The target was a bacterial tRNA-specific adenosine deaminase, an enzyme that converts adenosine to inosine in tRNA. Its site comprised a hydrophobic patch, formed by strands and the end of a helix, bordered by charged loops.

Target sequence: MRQIRPAAIIDRSRDRDFMREALTLAAQGAALGEVPVGAVLVHDGVIIGRGFNCPISTSDPSAHAEMVAIRAAAQAVDNYRLPGSTLYVTLEPCSMCAGLIVHSRVARVVYGALEPKAGIVQSQGQFFTQGFLNHRVLYEGGVLAEECGAVLTEFFRARRTKSPSP

Starting design, a helical minibinder of 90 residues: GDEDQERRDKRELKEPLRFLQRLMKKYEKKGGPYQSKASLEVLRDAIKDLEKKAKSGKYTKVGREAYKEVAELRKKIEKWIKEYRRRKKQ

Co-folded model of the target and the binder:
């Protein structure tokens, strides 16, 4: 039986600030030619892991922002489980990262923009509510959604149109 | 400050500080400056972020105490990083 804590336990007052940190990381990825997705892993108001999407730069098909941030956080606290933590990511997680979020025992995930084709949290499914999971993840989307989406839209538009020469 | 400021200081300074203090103790048990460069830098960055927030001016008693404790964490992590760098050069 799941235990419910009072509503005052979830502190959303820093959600936008932490999502802006994730957006800064997304911009770093874009500067390297990566699809701009960023993530930060937070515990008790402390960022303990940072990542941006970098599969091309690292030749690593699993190097999504969430994966990089969670790995960094796990190393920093010397524990592959991250209870009590919140992950902020600029784009709705895919199934690979959603599985990692559960496995690492992240308590809450906050995302910005929806990913209609690959997002599994609410777009292509409701991953975190599935009965086969052995850990409940709280989730919330839409934080800075327009800014998070605009970064992606501009990235793909710029590459499609080939910037004109001066 | 007023009661709202004391509540803010506790949430934004004291709670992160207690987390970092626990993490520093864990690092001490696992070798302190012999931790990986990446782990030491994550901890240092987190302490620096909290120190920057804490030095923005005078706070309530809670805030002023937190700032002093953050300064002590900062001294310790910088000492560990200096020792890490010395060991790596040899």
């Amino acid at each position: 039986m799941r235990q419910i804590r009072p509503a005052a336990i979830i502190d959303r007052s820093r959600d936008r600030d932490f999502m802006r940190e994730a957006l800064t990381l997304a911009a770093q990825g874009a500067a390297l030619g990566e699809v701009p997705v960023g993530a930060v892993l937070v515990h008790d108001g402390v960022i303990i892991g940072r990542g941006f999407n970098c599969p091309i730069s690292t030749s690593d098909p699993s190097a999504h922002a969430e994966m990089v941030a969670i790995r960094a956080a796990a190393q920093a606290v010397d524990n592959y489980r991250l209870p009590g933590s919140t992950l902020y990511v600029t784009l709705e997680p895919c199934s690979m990262c959603a599985g990692l979020i559960v496995h690492s025992r992240v308590a809450r995930v906050v995302y910005g923009a929806l990913e209609p084709k690959a997002g599994i949290v609410q777009s292509q499914g409701q991953f975190f509510t599935q009965g086969f999971l052995n850990h409940r993840v709280l989730y919330e989307g839409g934080v800075l959604a327009e800014e998070c989406g605009a970064v992606l839209t501009e990235f793909f538009r710029a590459r499609r149109t080939k910037s004109p020469s001066p | 400050g007023d009661e709202d400021q004391e509540r803010r200081d506790k949430r934004e300074l004291k709670e992160p500080l207690r987390f970092l203090q626990r993490l520093m103790k864990k690092y001490e048990k696992k070798g302190g400056p012999y931790q990986s460069k990446a782990s030491l830098e994550v901890l240092r960055d987190a302490i620096k972020d909290l120190e920057k927030k804490a030095k923005s001016g005078k706070y309530t008693k809670v805030g002023r105490e937190a700032y002093k404790e953050v300064a002590e964490l900062r001294k310790k992590i910088e000492k560990w990083i200096k020792e890490y760098r010395r060991r790596k050069k040899q």

All structures and binding outcomes here were predictions, with no experimental measurements behind them.

## Variant 1

Arg11→Phe and Lys26→Gln replaced binder residues in helix 1 that hydrogen-bonded to target Ser13 and the backbone of target Val77, respectively. Predicted affinity was far lower than for the starting design. No reliable pose emerged, so the loss of either hydrogen bond was only a possible cause.

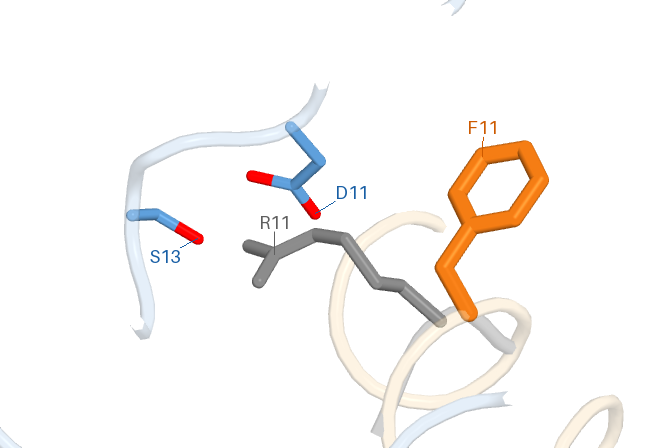
Arg11→Phe overlaid on the earlier pose, with the old side chain gray, the new orange, and target Asp11 and Ser13 blue. Throughout, dashed lines are the polar contacts of just the one model drawn; the description keeps to bonds found in a majority of the models.

## Variant 2

Leu20→Glu and Leu23→Tyr changed leucines resting against target Val46 and Val77. Computed binding went down sharply, leaving the binder's placement uncertain. A carboxylate or a bulky phenol probably suited these valines poorly.

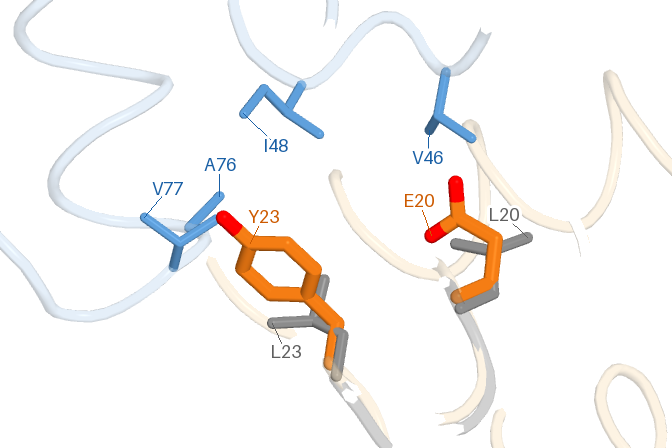
Leu23→Tyr and Leu20→Glu overlaid near target Val46, Ile48, Ala76 and Val77.

## Variant 3

Phe19→Val shrank a side chain lying against target His43, Asp44, Val46 and Ile48, and Arg22→Lys altered a salt-bridge partner of that aspartate. In helix 2, Ser39→Asn replaced a residue hydrogen-bonded to the target's Gln75 backbone, and Ala46→Ile enlarged one grazing target Val46 and Ile47. The variant was much less likely to bind, by the model, and had no dependable pose. Losing the ring's broad contact may have contributed.

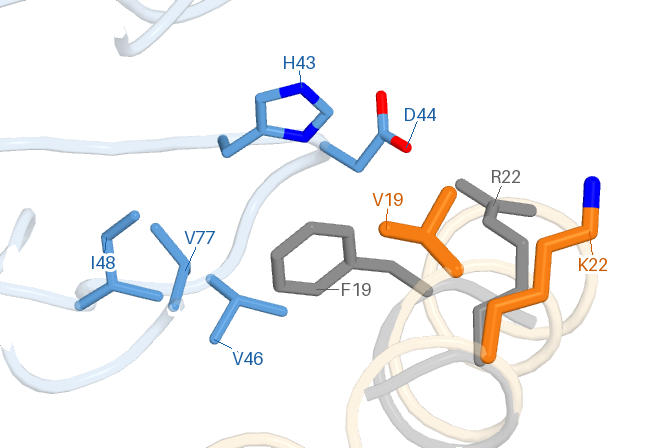
Phe19→Val and Arg22→Lys overlaid near target His43, Asp44, Val46 and Ile48.

## Variant 4

Glu15→Met and Lys53→Trp removed binder charges lying near like charges, target Asp44 and Arg14 respectively. Predicted affinity decreased. The methionine settled against target Asp44, while the tryptophan only brushed target Asp17, perhaps because its rigid ring fitted poorly beside the arginine.

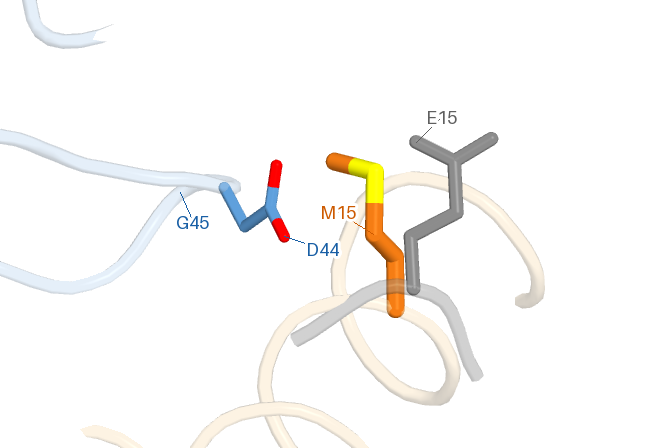
Glu15→Met with target Asp44 and Gly45.

## Variant 5

Pro16→Tyr enlarged a residue skimming target Asp44 and Val46, and Phe19→Trp enlarged the ring on the target's strands. The modelled interaction got much weaker. No clear arrangement was found, possibly because the added bulk crowded the interface.

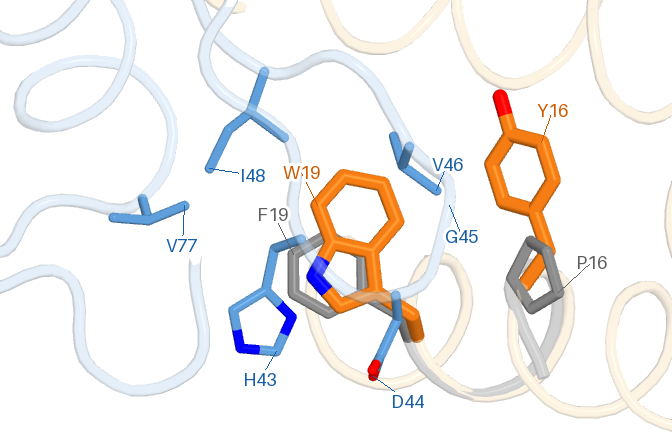
Phe19→Trp and Pro16→Tyr overlaid near target His43, Asp44, Val46 and Ile48.

## Variant 6

Leu23→His put a polar ring where leucine met target Val77, and Lys30→Gln neutralized the salt-bridge partner of target Asp78. Predicted affinity fell steeply, and the pose was unreliable. Lost hydrophobic contact, lost charge pairing or both could have been responsible.

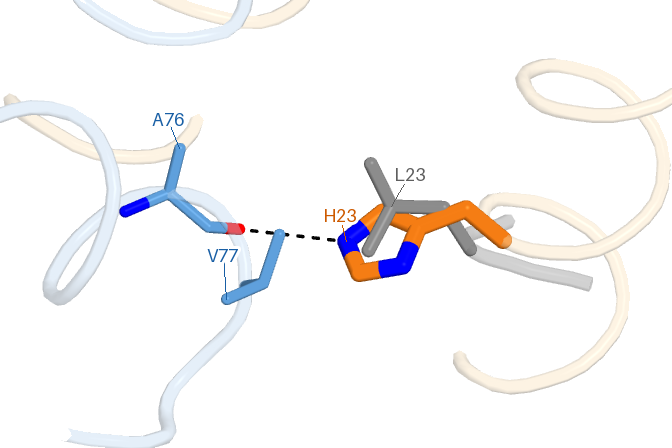
Leu23→His with target Ala76 and Val77.

## Variant 7

Pro16→Arg and Arg22→Glu changed residues that respectively grazed and ion-paired with target Asp44. Alongside came Lys30→Arg, at the bridge to target Asp78, and Ser39→Asp, at the hydrogen bond to target Gln75. Computed binding dropped greatly, with no convincing complex. The new carboxylates may have been unfavorable beside an aspartate and a backbone carbonyl.

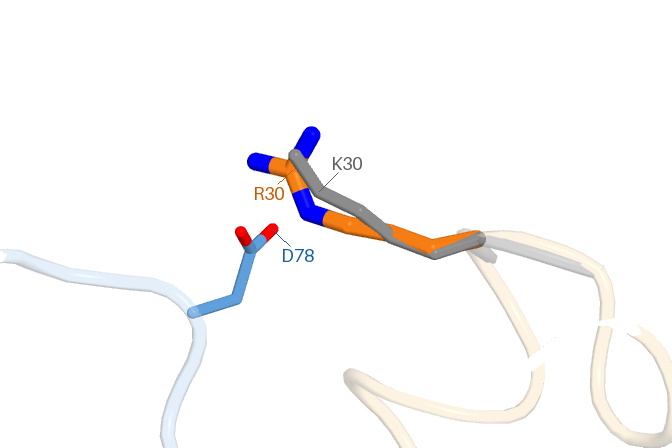
Lys30→Arg overlaid near target Asp78.

## Variant 8

Arg11→Lys shortened the residue hydrogen-bonded to target Ser13, and Lys53→Met removed the positive charge beside target Arg14. Predicted affinity increased, and this became the working design. The new lysine made no stable contact, but the methionine lay against target Arg14. Exchanging repulsion for flexible, neutral packing was the likelier explanation, although neither mutation was tested alone.

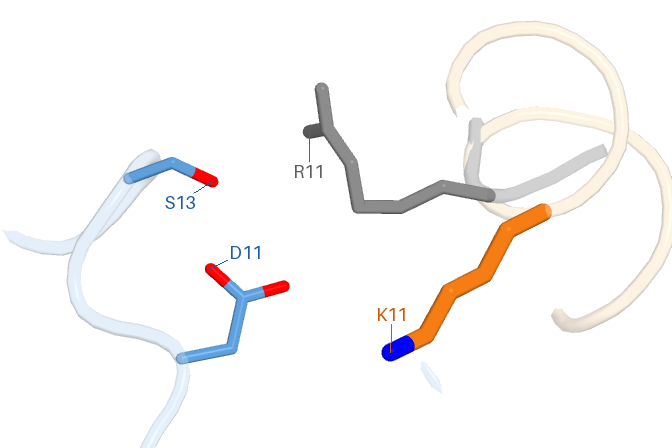
Arg11→Lys with target Asp11 and Ser13.

## Variant 9

Glu12→Asp shortened a residue with no lasting target contact, while Glu15→Lys reversed the negative charge beside target Asp44. The modelled interaction got stronger, and both mutations were kept. Binder Lys15 formed a salt bridge with target Asp44, binder Asp12 grazed target Arg14, and binder Lys11 gained a bridge to target Asp11. Better charge complementarity probably helped.

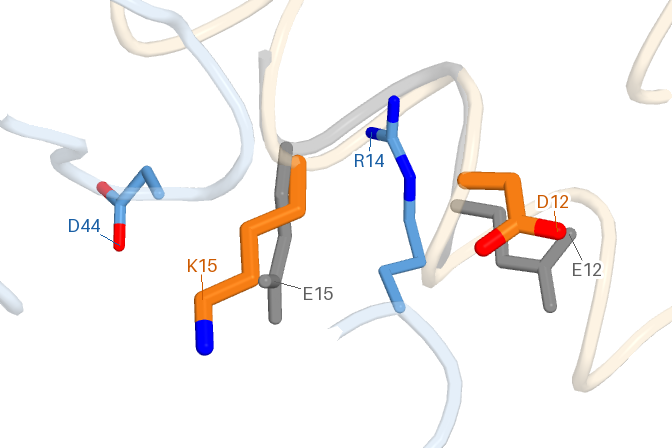
Glu15→Lys and Glu12→Asp with target Arg14 and Asp44.

## Variant 10

Phe19→His and Leu20→Phe altered the packing around target Val46. Tyr27→Phe removed the hydroxyl bonded to the target's Ala76 backbone, and Lys30→Glu reversed the charge facing target Asp78. By the model, binding became far less likely. With no trustworthy pose, the effects of poorer packing, a missing hydrogen bond and repulsion could not be separated.

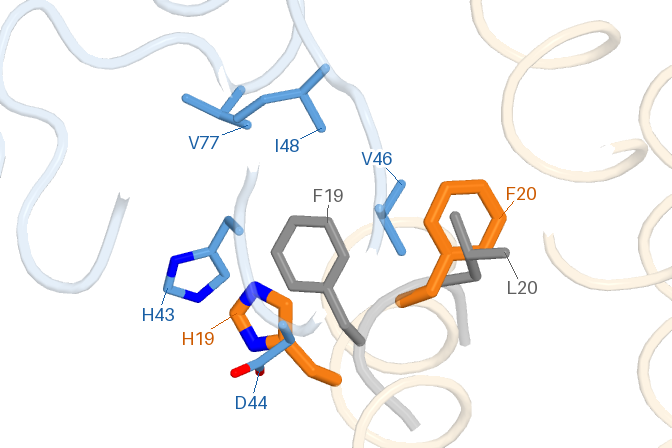
Phe19→His and Leu20→Phe overlaid near target His43, Asp44, Val46 and Ile48.

## Variant 11

Pro16→Asp and Phe19→Asp replaced a light and a close contact with target Asp44 and Val46. Predicted affinity was much lower, and no definite binding mode remained. Carboxylates would probably be costly to bury on this nonpolar surface, especially beside an acid.

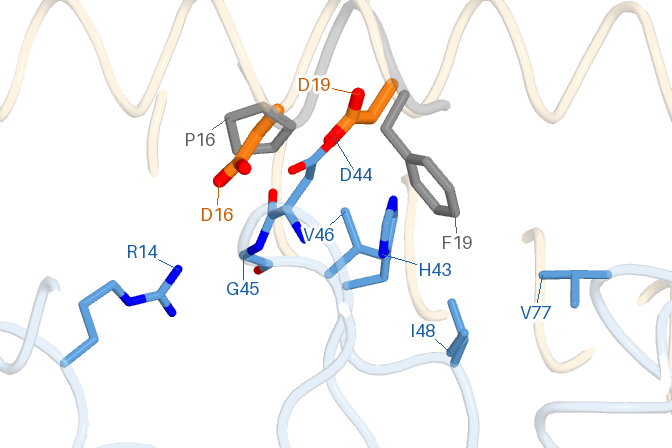
Phe19→Asp and Pro16→Asp overlaid near target His43, Asp44, Val46 and Ile48.

## Variant 12

Lys11→Arg restored arginine where lysine contacted target Asp11 and Ser13, and Lys26→Met replaced the hydrogen-bond donor to the target's Val77 backbone. Gln35→Arg changed a loop residue without a regular partner, and Asp45→Gln one grazing target Arg50. Computed binding went up, so all four entered the working design.

Binder Arg11 both packed and ion-paired with target Asp11, and binder Met26 covered target Val77 and Asp78. The other two gained no contacts, making the added packing a plausible but unproven cause.

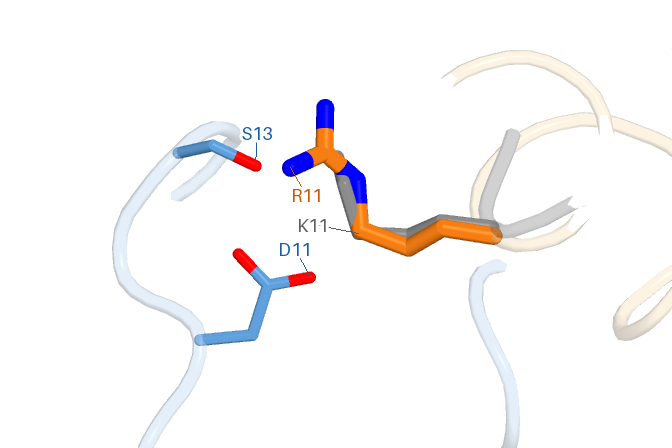
Lys11→Arg with target Asp11 and Ser13.

## Variant 13

Phe19→Leu removed the ring from the target's strands, and Lys30→Leu the charge paired with target Asp78. Val42→Asn changed a residue seated on target Ile48 and Ala76, and Ala46→Leu one skimming target Val46 and Ile47. The modelled interaction weakened greatly, without a credible pose. Disrupted hydrophobic packing or the missing salt bridge might explain this.

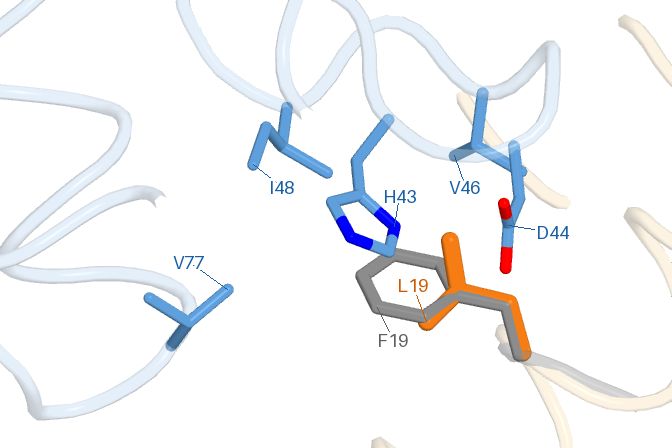
Phe19→Leu overlaid near target His43, Asp44, Val46 and Ile48.

## Variant 14

Lys15→Glu reversed the charge paired with target Asp44, while Lys76→Met changed a helix 3 residue lacking steady target contact. Predicted affinity decreased sharply. The glutamate scarcely reached the aspartate and the methionine remained unengaged, suggesting that the charge reversal was the main cost.

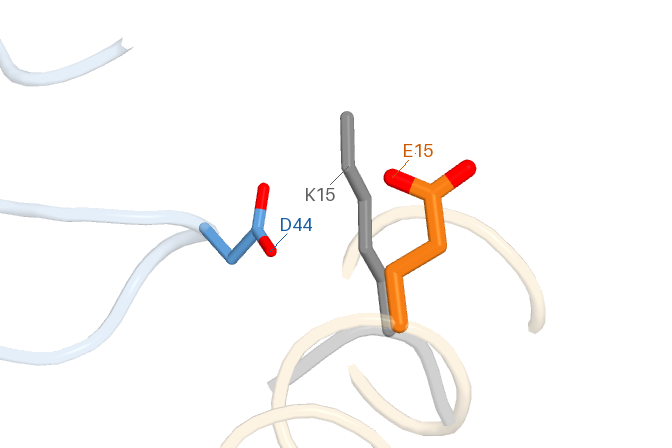
Lys15→Glu with target Asp44.

## Variant 15

Arg11→Lys altered the partner of target Asp11, and Leu20→Lys the leucine on target Val46. Computed binding went far down, and the pose was indeterminate. Since earlier working designs had carried Lys11, placing a charge against the valine seemed the likelier problem.

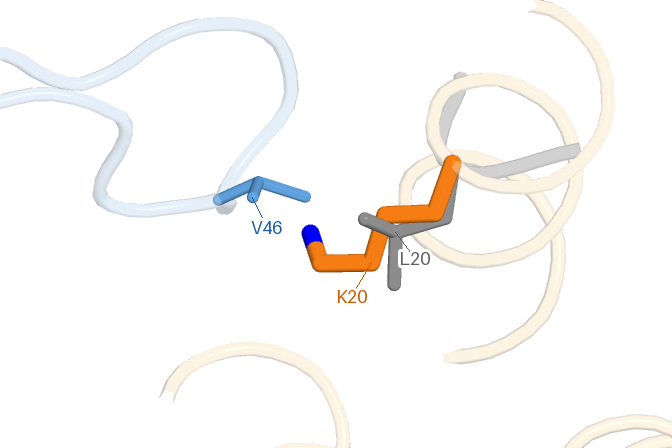
Leu20→Lys overlaid near target Val46.

## Variant 16

Pro16→Ala changed a residue lightly touching target Asp44, Gly45 and Val46, and Tyr34→Phe a loop residue with no persistent contact. Predicted affinity was essentially unchanged, and neither mutation was kept. Binder Phe34 and Lys30 gained packing against target Asp78, but binder Lys15 lost its salt bridge and binder Leu20 its packing on target Val46. These changes may have cancelled out.

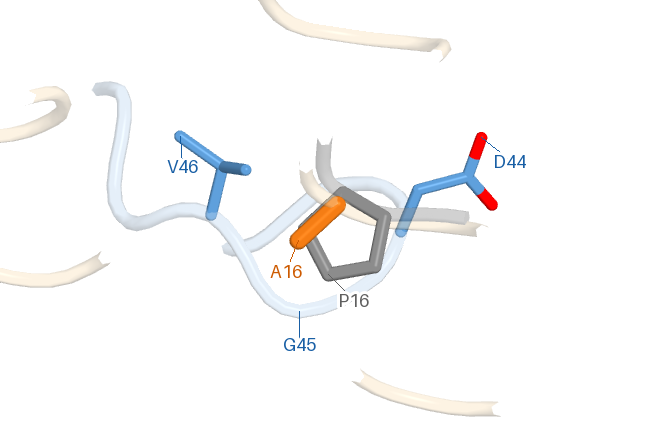
Pro16→Ala with target Asp44, Gly45 and Val46.

## Variant 17

Lys15→Glu, Leu20→Glu, Tyr27→His and Lys30→Gln changed the respective partners of target Asp44, Val46, Ala76 and Asp78. The model rated this variant much less likely to bind and could not place it reliably. Helix 1 had probably lost both electrostatic and hydrophobic complementarity.

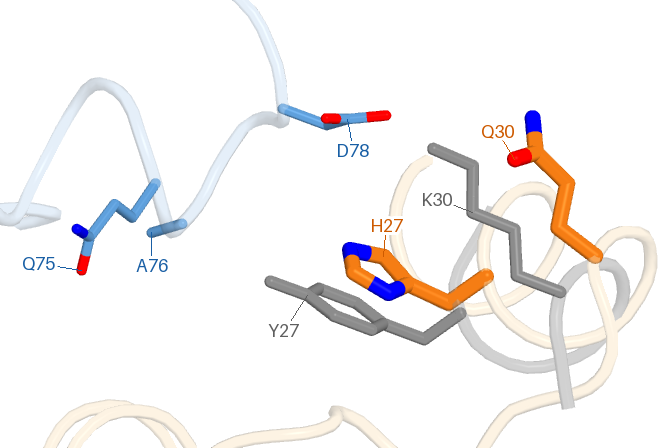
Tyr27→His and Lys30→Gln overlaid near target Gln75, Ala76 and Asp78.

## Variant 18

Gln45→Asp reverted the residue grazing target Arg50, and Met53→Tyr replaced the one lying against target Arg14. Predicted affinity was lower. The aspartate still made only glancing contact and the tyrosine held no partner, again suggesting that a large ring suited binder position 53 poorly.

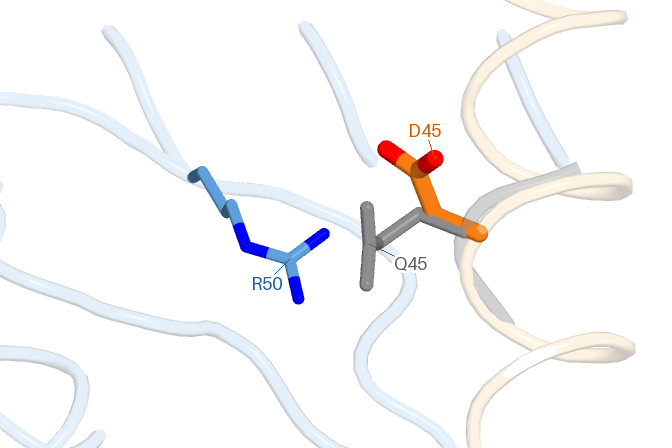
Gln45→Asp with target Arg50.

## The design and its interface

Variant 12 was the best overall, with far higher predicted affinity than the start and a confidently modelled interface. It carried Glu12→Asp, Glu15→Lys, Lys26→Met, Gln35→Arg, Asp45→Gln and Lys53→Met.

Final sequence: GDEDQERRDKRDLKKPLRFLQRLMKMYEKKGGPYRSKASLEVLRQAIKDLEKMAKSGKYTKVGREAYKEVAELRKKIEKWIKEYRRRKKQ

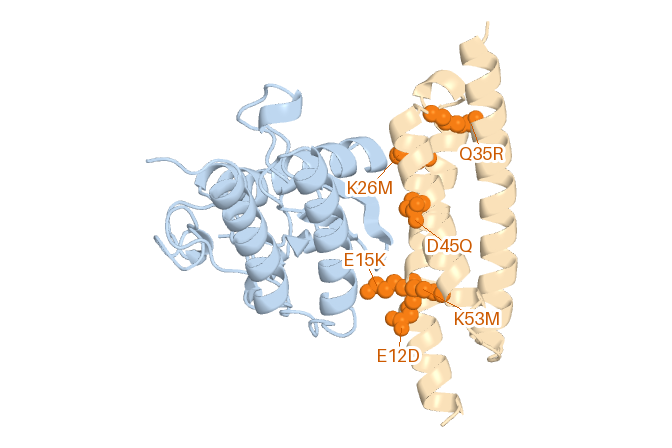
The final complex, with the target pale blue, the binder pale orange, and side chains differing from the start as orange spheres.

Because mutations always came in groups, preferences at single positions remained inferences. The predictions favored a hydrophobic center on the binder: Phe19 and Leu20 on target Val46, Leu23 and Met26 on target Val77, and Val42 on target Ile48 and Ala76, with binder Tyr27 hydrogen-bonded to that alanine's backbone.

Around this center they favored complementary charges, with binder Arg11, Lys15 and Lys30 facing target Asp11, Asp44 and Asp78, and a neutral, flexible Met53 against target Arg14. Binder Asp49 paired with target Arg50 but was never varied. The predictions disfavored variants that put polar, charged or resized side chains at binder positions 19, 20 and 23, acids facing the target's aspartates, or large aromatic rings at binder position 53.